User: My starting design is a nanobody against an AraC-family transcriptional regulator from Leucobacter.

Target: MGESRSAILLLGALLLEAYGDGGARLLTAQHRDANPDHALVRRFQLAVRVAPNATHGVAWHARALGVSTRTLTELVRDVSDATPGELVRAGIAAEAARRLRASGDPIYRVAAQLGFSDPAYFSRFVRRELGAAPGQLRAAR

Nanobody: QVQLVESGGGLVQVGGSLRLSCVVSGSISSLHHIGWYRQAPGKRREMVADIIFGIDTFYAGSVKGRFTISRDNAKKTSYLQMNNVKPEDTGVYYCRLGGSSGYWGQGTQVTVSS

Predicted starting complex, target first:
Amino acid sequence: MGESRSAILLLGALLLEAYGDGGARLLTAQHRDANPDHALVRRFQLAVRVAPNATHGVAWHARALGVSTRTLTELVRDVSDATPGELVRAGIAAEAARRLRASGDPIYRVAAQLGFSDPAYFSRFVRRELGAAPGQLRAAR
Amino acid sequence: QVQLVESGGGLVQVGGSLRLSCVVSGSISSLHHIGWYRQAPGKRREMVADIIFGIDTFYAGSVKGRFTISRDNAKKTSYLQMNNVKPEDTGVYYCRLGGSSGYWGQGTQVTVSS
């Protein structure tokens, strides 16, 4: 679990950068007339890409952004025609696909690294999101 | 309600190229999650390529470097460019509009001949 612990710490650091005030301020200064709703959605998208975890649901992200889940849902739909839940699940599925293709780690280890306590549930989740089971995705690599 | 219609399938010689199209109709404004899958005779359907807008683009290892997925959001169309095709690329190709309740197209046949 040493490598999984290190990966969790790295993803935590990246999540802090995605939601940290310094990064948001820099982006705003570079794009002074930029739509702040688009900036909030970009920060959300970055977080779900760089630090996907099954324990970080929509409410968790909304709190980190300082908005209600209703507001986050409205903004994400306006910018991307998706719900925040769809993007959270897609981000986890994307990272699962990357790990399944990059290594021979057992399916249960990939699941645990992404915050799933039940490998069977992880497999059903991947099938729903990506249209194929984890073993099928690995075999096609 | 959403409909997906694939086209562009057909016969192609080994080493050749083919471009598949998937036109999405219905009440959508974005192709935020669109992918291509294929099923060879006697085999399970497998993911070929997948775009999740703002997050990532994925390819099956067997097609990486040869196939390119793209989308044109204004036309509500996804493309799968298939280059340097091989006999193992033969199968029915489906597009899928994303997520837990994903919509599937009817499929288009691709046959690679020597």
């Amino acid at each position: 679990m040493g490598e999984s612990r290190s990966a969790i710490l790295l993803l935590g650091a990246l999540l802090l950068e995605a939601y940290g005030d310094g990064g948001a301020r820099l982006l705003t200064a570079q794009h002074r007339d930029a739509n702040p709703d688009h900036a909030l959605v970009r920060r959300f998208q970055l977080a779900v890409r760089v630090a996907p975890n099954a324990t970080h649901g929509v409410a968790w992200h909304a709190r980190a952004l300082g908005v209600s889940t209703r507001t986050l849902t409205e903004l994400v739909r306006d910018v991307s025609d998706a719900t925040p839940g769809e993007l959270v699940r897609a981000g986890i599925a994307a990272e699962a696909a990357r790990r399944l293709r990059a290594s021979g780690d057992p399916i249960y280890r990939v699941a645990a690294q992404l915050g799933f306590s039940d490998p069977a549930y992880f497999s059903r989740f991947v099938r729903r999101e990506l249209g194929a089971a984890p073993g099928q995705l690995r075999a096609a690599r | 309600q959403v409909q997906l219609v694939e086209s562009g399938g057909g016969l192609v010689q080994v080493g050749g190229s083919l471009r598949l199209s998937c036109v999405v109709s219905g009440s959508i404004s974005s192709l935020h999650h669109i992918g291509w899958y294929r099923q060879a005779p006697g085999k399970r359907r497998e993911m070929v390529a997948d775009i999740i807008f703002g997050i990532d683009t994925f390819y099956a290892g067997s097609v990486k470097g040869r196939f390119t997925i793209s989308r044109d959001n204004a036309k509500k169309t996804s493309y799968l460019q298939m280059n340097n095709v091989k006999p193992e690329d033969t199968g029915v190709y489906y597009c899928r509009l994303g997520g837990s309740s994903g919509y599937w197209g009817q499929g288009t046949q691709v046959t690679v001949s020597s």

How does it sit on the target?

Advisor: It lies against a largely helical surface. In the binder's CDR2 loop, Ile52, Ile55 and Phe58 cover a patch that includes target Ala90, Gly91 and Ala94. In CDR3, Arg96 and Ser100 supply hydrogen bonds around target Glu129. Numbering is sequential along each chain and follows no antibody scheme. All structures and binding effects here are computed, not measured.

User: Binder Phe58 rests on target Ala94 and Arg98, Arg96 hydrogen-bonds to the target backbone at Arg128 and Glu129, and Ser100 bonds to target Arg89 and Glu129. Does F58Y+R96K+S100P do anything to binding at all?

Advisor: Yes, it is predicted to weaken it, and the mutant has no reliable pose. Proline removes a hydroxyl and lysine offers fewer hydrogen-bond donors than arginine, so the polar contacts may suffer, but no single edit can be blamed. The parent sequence, meaning the best design so far, remains the starting one.

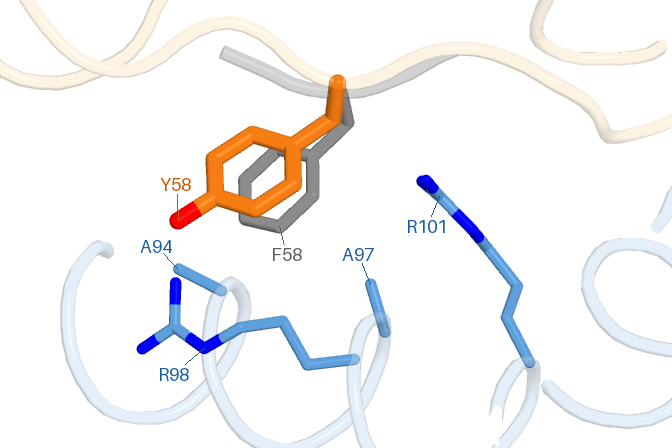
F58Y overlaid on the parent pose near target Ala94 and Arg98, with the old side chain gray, the new one orange and target residues blue. The close-ups each come from a single predicted structure, whose polar contacts are dashed; the text counts only contacts that most of the models share.

User: Binder His32 touches target Ala82, Ile55 touches target Val48, Arg49 and Gly91, and Gly98 has no steady partner. Where does H32N+I55E+G98A land relative to the parent sequence?

Advisor: Below it in predicted binding, with its placement uncertain. Putting a charged glutamate where isoleucine provides nonpolar packing could be costly, although the other edits may contribute.

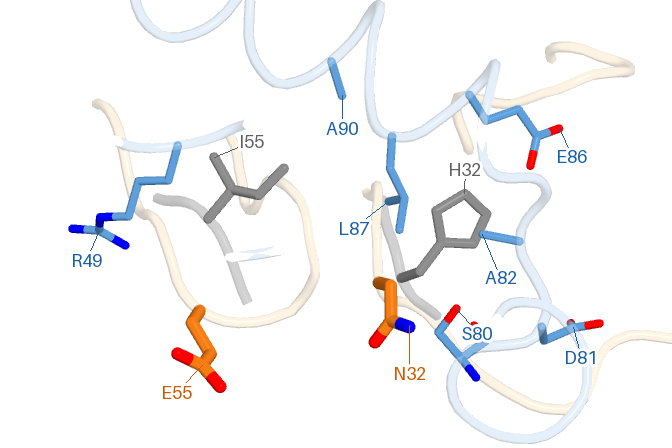
I55E and H32N overlaid on the parent pose, near target Arg49, Ala82 and Leu87.

User: Gly102 in the binder's CDR3 makes no lasting target contact. Would G102T leave it binding any differently?

Advisor: Yes, more weakly in the prediction. No dependable pose emerges, and there is no lost glycine contact to explain the drop.

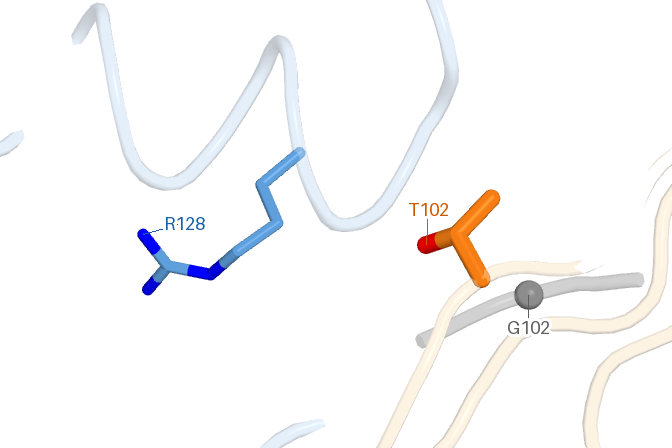
G102T beside target Arg128.

User: Does S100G alone, at the binder serine that hydrogen-bonds to target Arg89 and Glu129, affect binding?

Advisor: Yes, it is expected to weaken it. The new contacts are uncertain, but glycine lacks serine's hydroxyl and adds flexibility, either of which could loosen CDR3's hold on these charged residues.

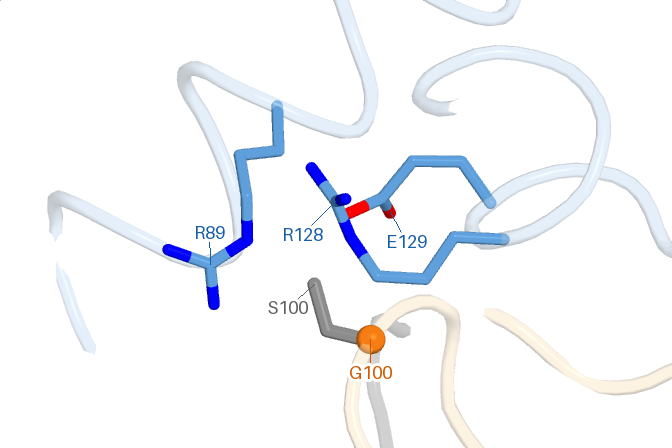
S100G with target Arg89, Arg128 and Glu129.

User: Ser29 in the binder's CDR1 only grazes target Asp81. Where does S29G land?

Advisor: On par in predicted binding, so it is not carried forward. Glycine still grazes Asp81. Binder Ser30 gains a backbone hydrogen bond with that aspartate, and binder His32 and Ile52 reach target Leu87 and Leu130, respectively, while binder Ile55 loses target Val48. The side chain at 29 seems to contribute little.

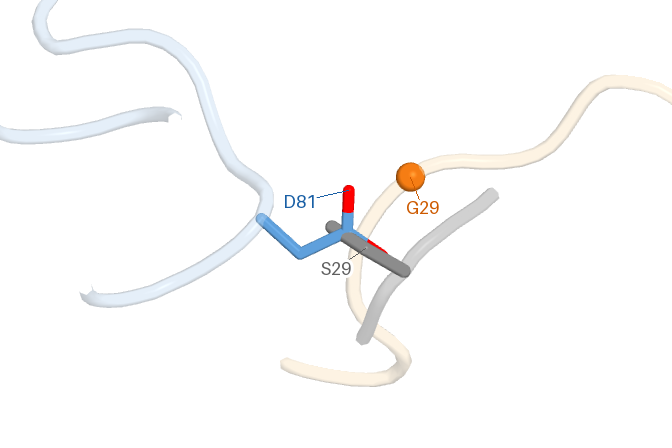
S29G near target Asp81, with the old binder overlaid on the new pose.

User: Phe53 in the binder's CDR2 just brushes target Gln45. Would the F53L mutant bind any differently?

Advisor: Yes, far more strongly by prediction, and it becomes the parent sequence. Leu53 nestles against target Arg49, Leu87, Ala90 and Gly91. Binder Asp56 gains a salt bridge to target Arg49, binder His32 trades target Ala82 for Leu87, and binder Ile55 loses target Val48. A compact, flexible leucine probably fits this largely nonpolar patch better than a rigid ring.

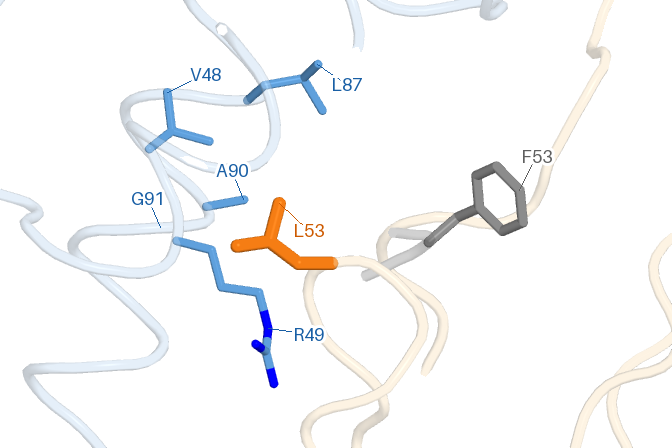
F53L among target Val48, Arg49, Leu87, Ala90 and Gly91.

User: Binder Tyr59 hydrogen-bonds through its backbone to target Arg101, while binder Gly98 and Gly102 have no stable partners. Does Y59F+G98V+G102T do anything to binding?

Advisor: Yes, it greatly strengthens predicted binding, and all three edits join F53L in the parent sequence. Phe59 keeps the backbone bond, which needs no hydroxyl. Val98 and Thr102 lightly touch target Glu129 and Arg128, respectively. Binder Ser100 gives up its bond to target Arg89 and bonds through its backbone to target Glu86.

Replacing glycines may steady CDR3 in a useful shape, but no edit can take the credit alone. G102T is unfavorable by itself in the starting design, so either its effect depends on context or the other edits outweigh it.

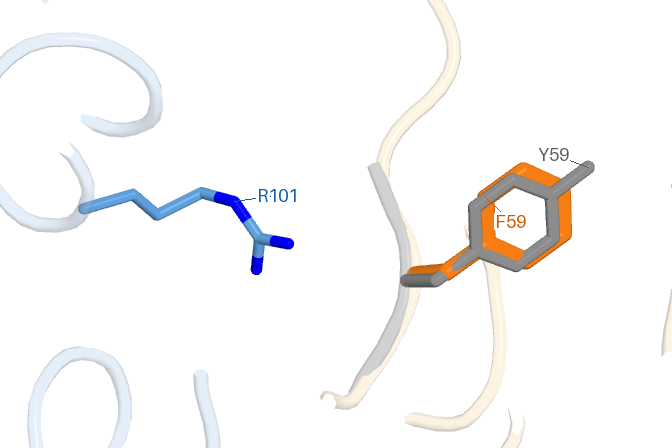
Y59F beside target Arg101.

User: Binder His32 now lies against target Glu86 and Leu87. Where does H32W land relative to this parent sequence?

Advisor: Far below it in modelled binding, with no convincing pose. Tryptophan's larger ring system may not fit where CDR1 meets the helix.

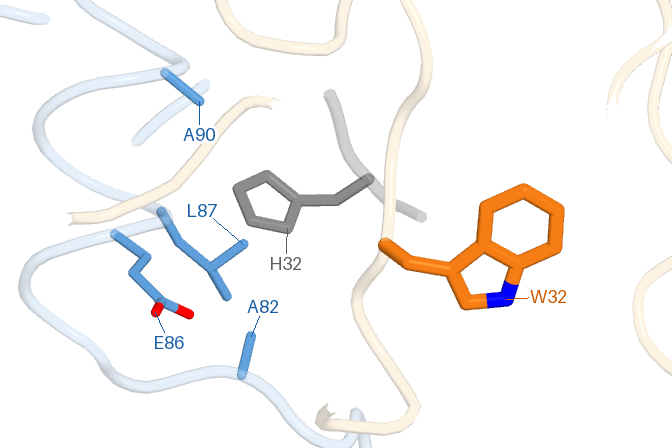
H32W overlaid on the parent pose, near target Ala82, Glu86, Leu87 and Ala90.

User: Binder Ile52 covers target Ala90 and Ala94, Gly99 bonds through its backbone to target Arg89, and Thr102 skims target Arg128. Would I52L+G99F+T102I bind any differently?

Advisor: Yes, it is predicted to bind far more weakly, and its contacts are unresolved. Leucine's different branching could spoil the fit over the alanines, or phenylalanine could distort the CDR3 backbone. These possibilities cannot be separated from an effect of T102I.

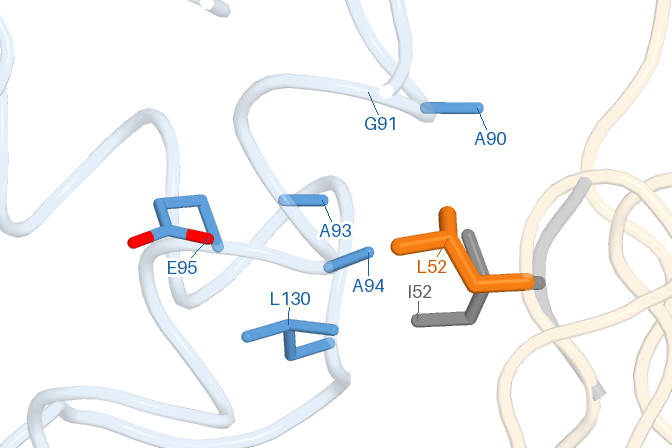
I52L overlaid on the parent pose, near target Ala90, Ala94 and Leu130.

User: Binder Ser30 sits against target Asp81, and their backbones share a hydrogen bond. Does S30L change binding at all?

Advisor: Yes, it weakens computed binding. Leu30 touches target Ser80 instead. Farther off, binder Leu53 loses target Leu87, and binder Asp56 loses its salt bridge to target Arg49. Extra bulk at this polar edge appears to shift the binder enough to disturb CDR2.

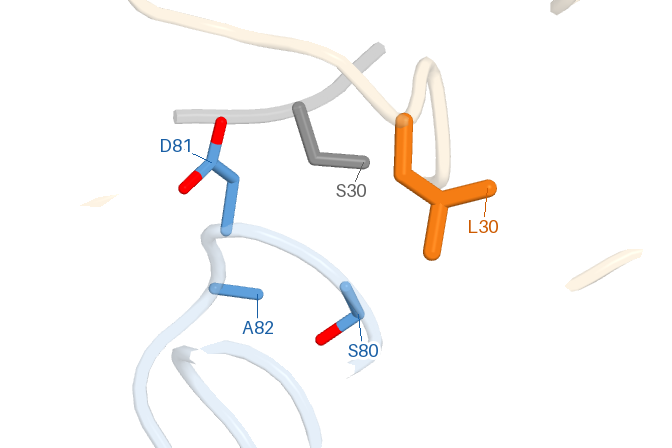
S30L with target Ser80, Asp81 and Ala82.

User: Binder Leu53 contacts target Arg49, Leu87, Ala90 and Gly91. Where does the reversal L53F land in the current background?

Advisor: Below the parent sequence, according to the prediction. Phenylalanine keeps those partners and adds target Val48, so the contacts alone don't explain the loss. Leucine is favored in both backgrounds, suggesting that quality of fit matters more than touching extra residues.

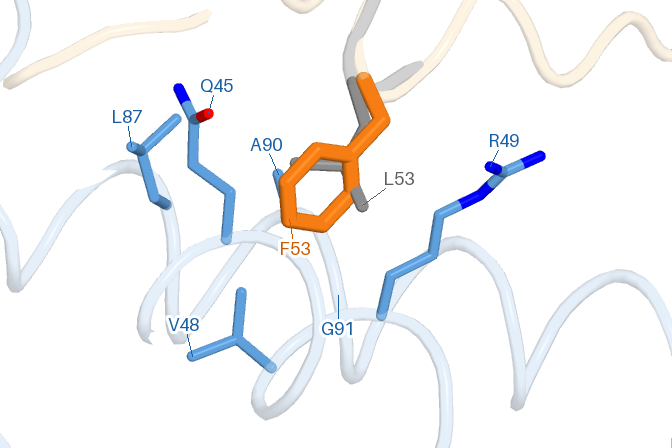
L53F among target Val48, Arg49, Leu87, Ala90 and Gly91.

User: Would L53Y, replacing that same leucine over target Leu87 and Ala90, leave binding any different?

Advisor: Yes, predicted binding is far weaker, and the mutant cannot be placed reliably. Tyrosine may combine the ring's awkward shape with the cost of burying a hydroxyl against a mostly nonpolar surface.

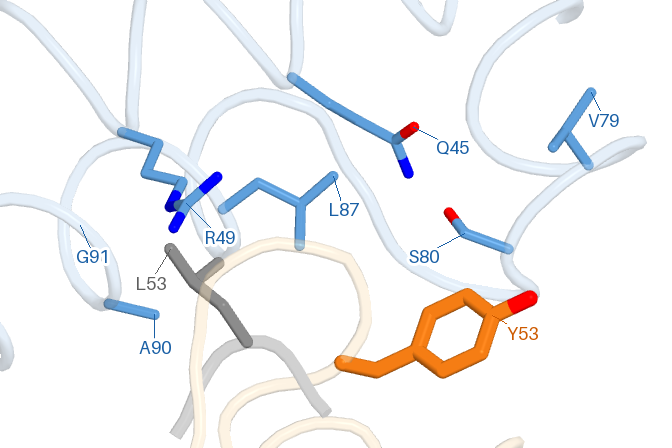
L53Y overlaid on the parent pose, near target Arg49, Leu87, Ala90 and Gly91.

User: Binder His33 hydrogen-bonds to the backbone of target Glu129, while the backbones of binder Gly99 and Ser100 bond to target Arg89 and Glu86, respectively. Does H33S+G99F+S100T affect binding?

Advisor: Yes, it is expected to weaken it sharply, leaving no trustworthy pose. Serine may be too short to replace histidine's bond, and added bulk may reshape CDR3. Both mutants containing G99F fare badly, which makes that edit suspect without isolating it.

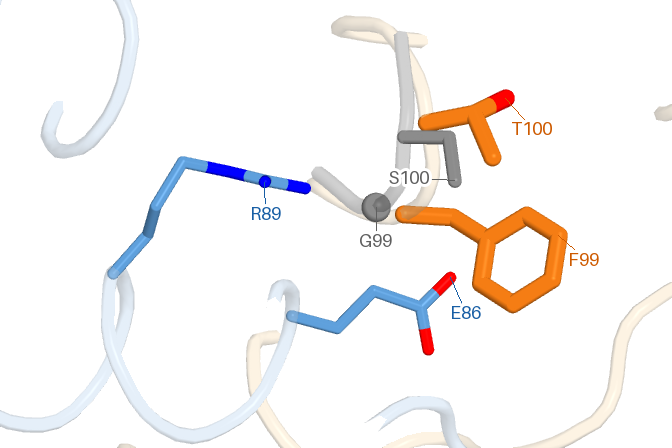
S100T and G99F with target Glu86 and Arg89.

User: Binder Arg96 hydrogen-bonds to the target backbone at Arg128 and Glu129. Where does R96K land on its own?

Advisor: Far below the parent sequence in predicted affinity. Lys96 keeps the bond to Arg128 but loses the one to Glu129. Arginine's broad guanidinium group can span neighboring carbonyls near a helix end, which lysine's amine probably cannot match here despite its equal charge.

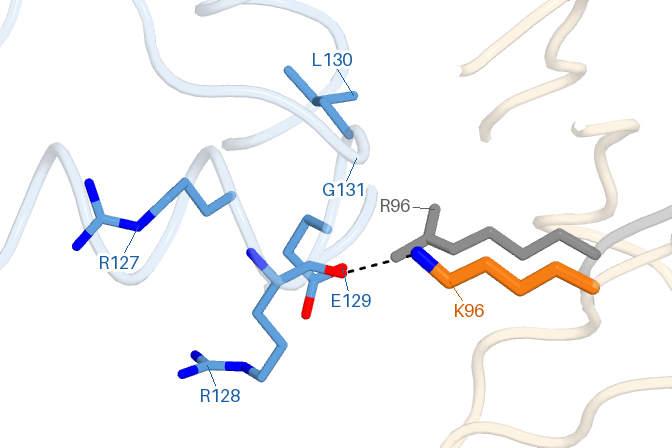
R96K beside the target stretch from Arg127 to Gly131.

User: Binder Phe58 lies across target Ala94, Ala97 and Arg98. Would F58V bind any differently?

Advisor: Yes, much more weakly as modelled, with no well-defined pose. Valine is still hydrophobic, but is probably too short to cover the alanines and the nonpolar stem of the arginine.

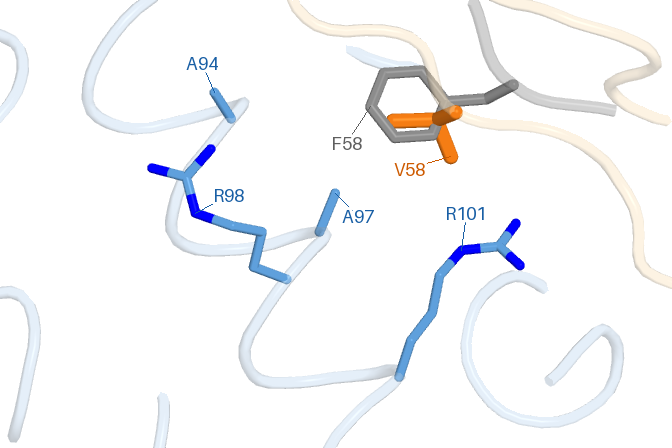
F58V with target Ala94, Ala97, Arg98 and Arg101.

User: Does F58N, replacing the same ring on that alanine-rich patch, do anything to binding?

Advisor: Yes, it greatly weakens predicted binding, and the placement is again uncertain. Asparagine is both smaller and polar. Together with the valine result, this suggests that the site needs a broad nonpolar face.

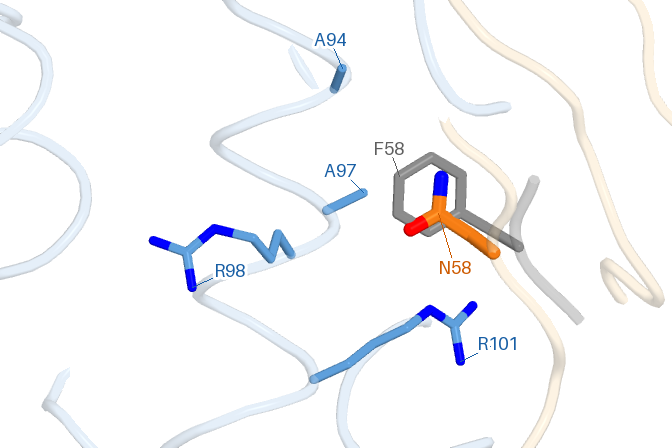
F58N with target Ala94, Ala97, Arg98 and Arg101.

User: Which design comes out best overall?

Advisor: The one carrying F53L+Y59F+G98V+G102T. It has a confidently modelled interface and is predicted to bind far better than the starting design.

Its sequence: QVQLVESGGGLVQVGGSLRLSCVVSGSISSLHHIGWYRQAPGKRREMVADIILGIDTFFAGSVKGRFTISRDNAKKTSYLQMNNVKPEDTGVYYCRLVGSSTYWGQGTQVTVSS

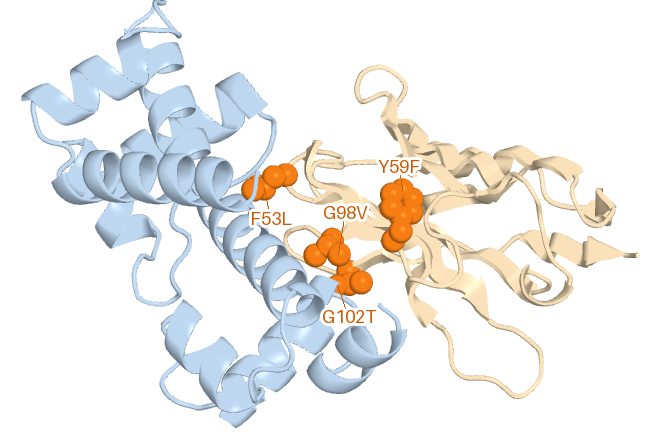
The whole final complex, with the target pale blue, the binder pale orange and side chains that differ from the start as orange spheres.

User: What does this target want from a binder?

Advisor: The predictions favor closely fitted nonpolar side chains along the target helix from Leu87 to Arg98. On the binder, that means leucine at 53 and phenylalanine at 58, with Ile52 packing alongside. Binder Asp56 borders this patch with salt bridges to target Arg49 and Arg98.

They also favor hydrogen bonds to the target backbone from Arg128 to Leu130, supplied by binder Arg96, His33 and Tyr37. Of these, only Arg96 is examined by a single edit, and lysine is a poor substitute. Small residues suit binder positions 30 and 100, and possibly 99, where the backbone itself bonds to the target. Binder Phe59, Val98 and Thr102 are supported only as a set.

The predictions argue against aromatic rings at binder position 53, small side chains at 58, added bulk at 30 or 32, and glycine at 100. At this interface, keeping a residue's charge or hydrophobicity appears insufficient unless its shape also fits.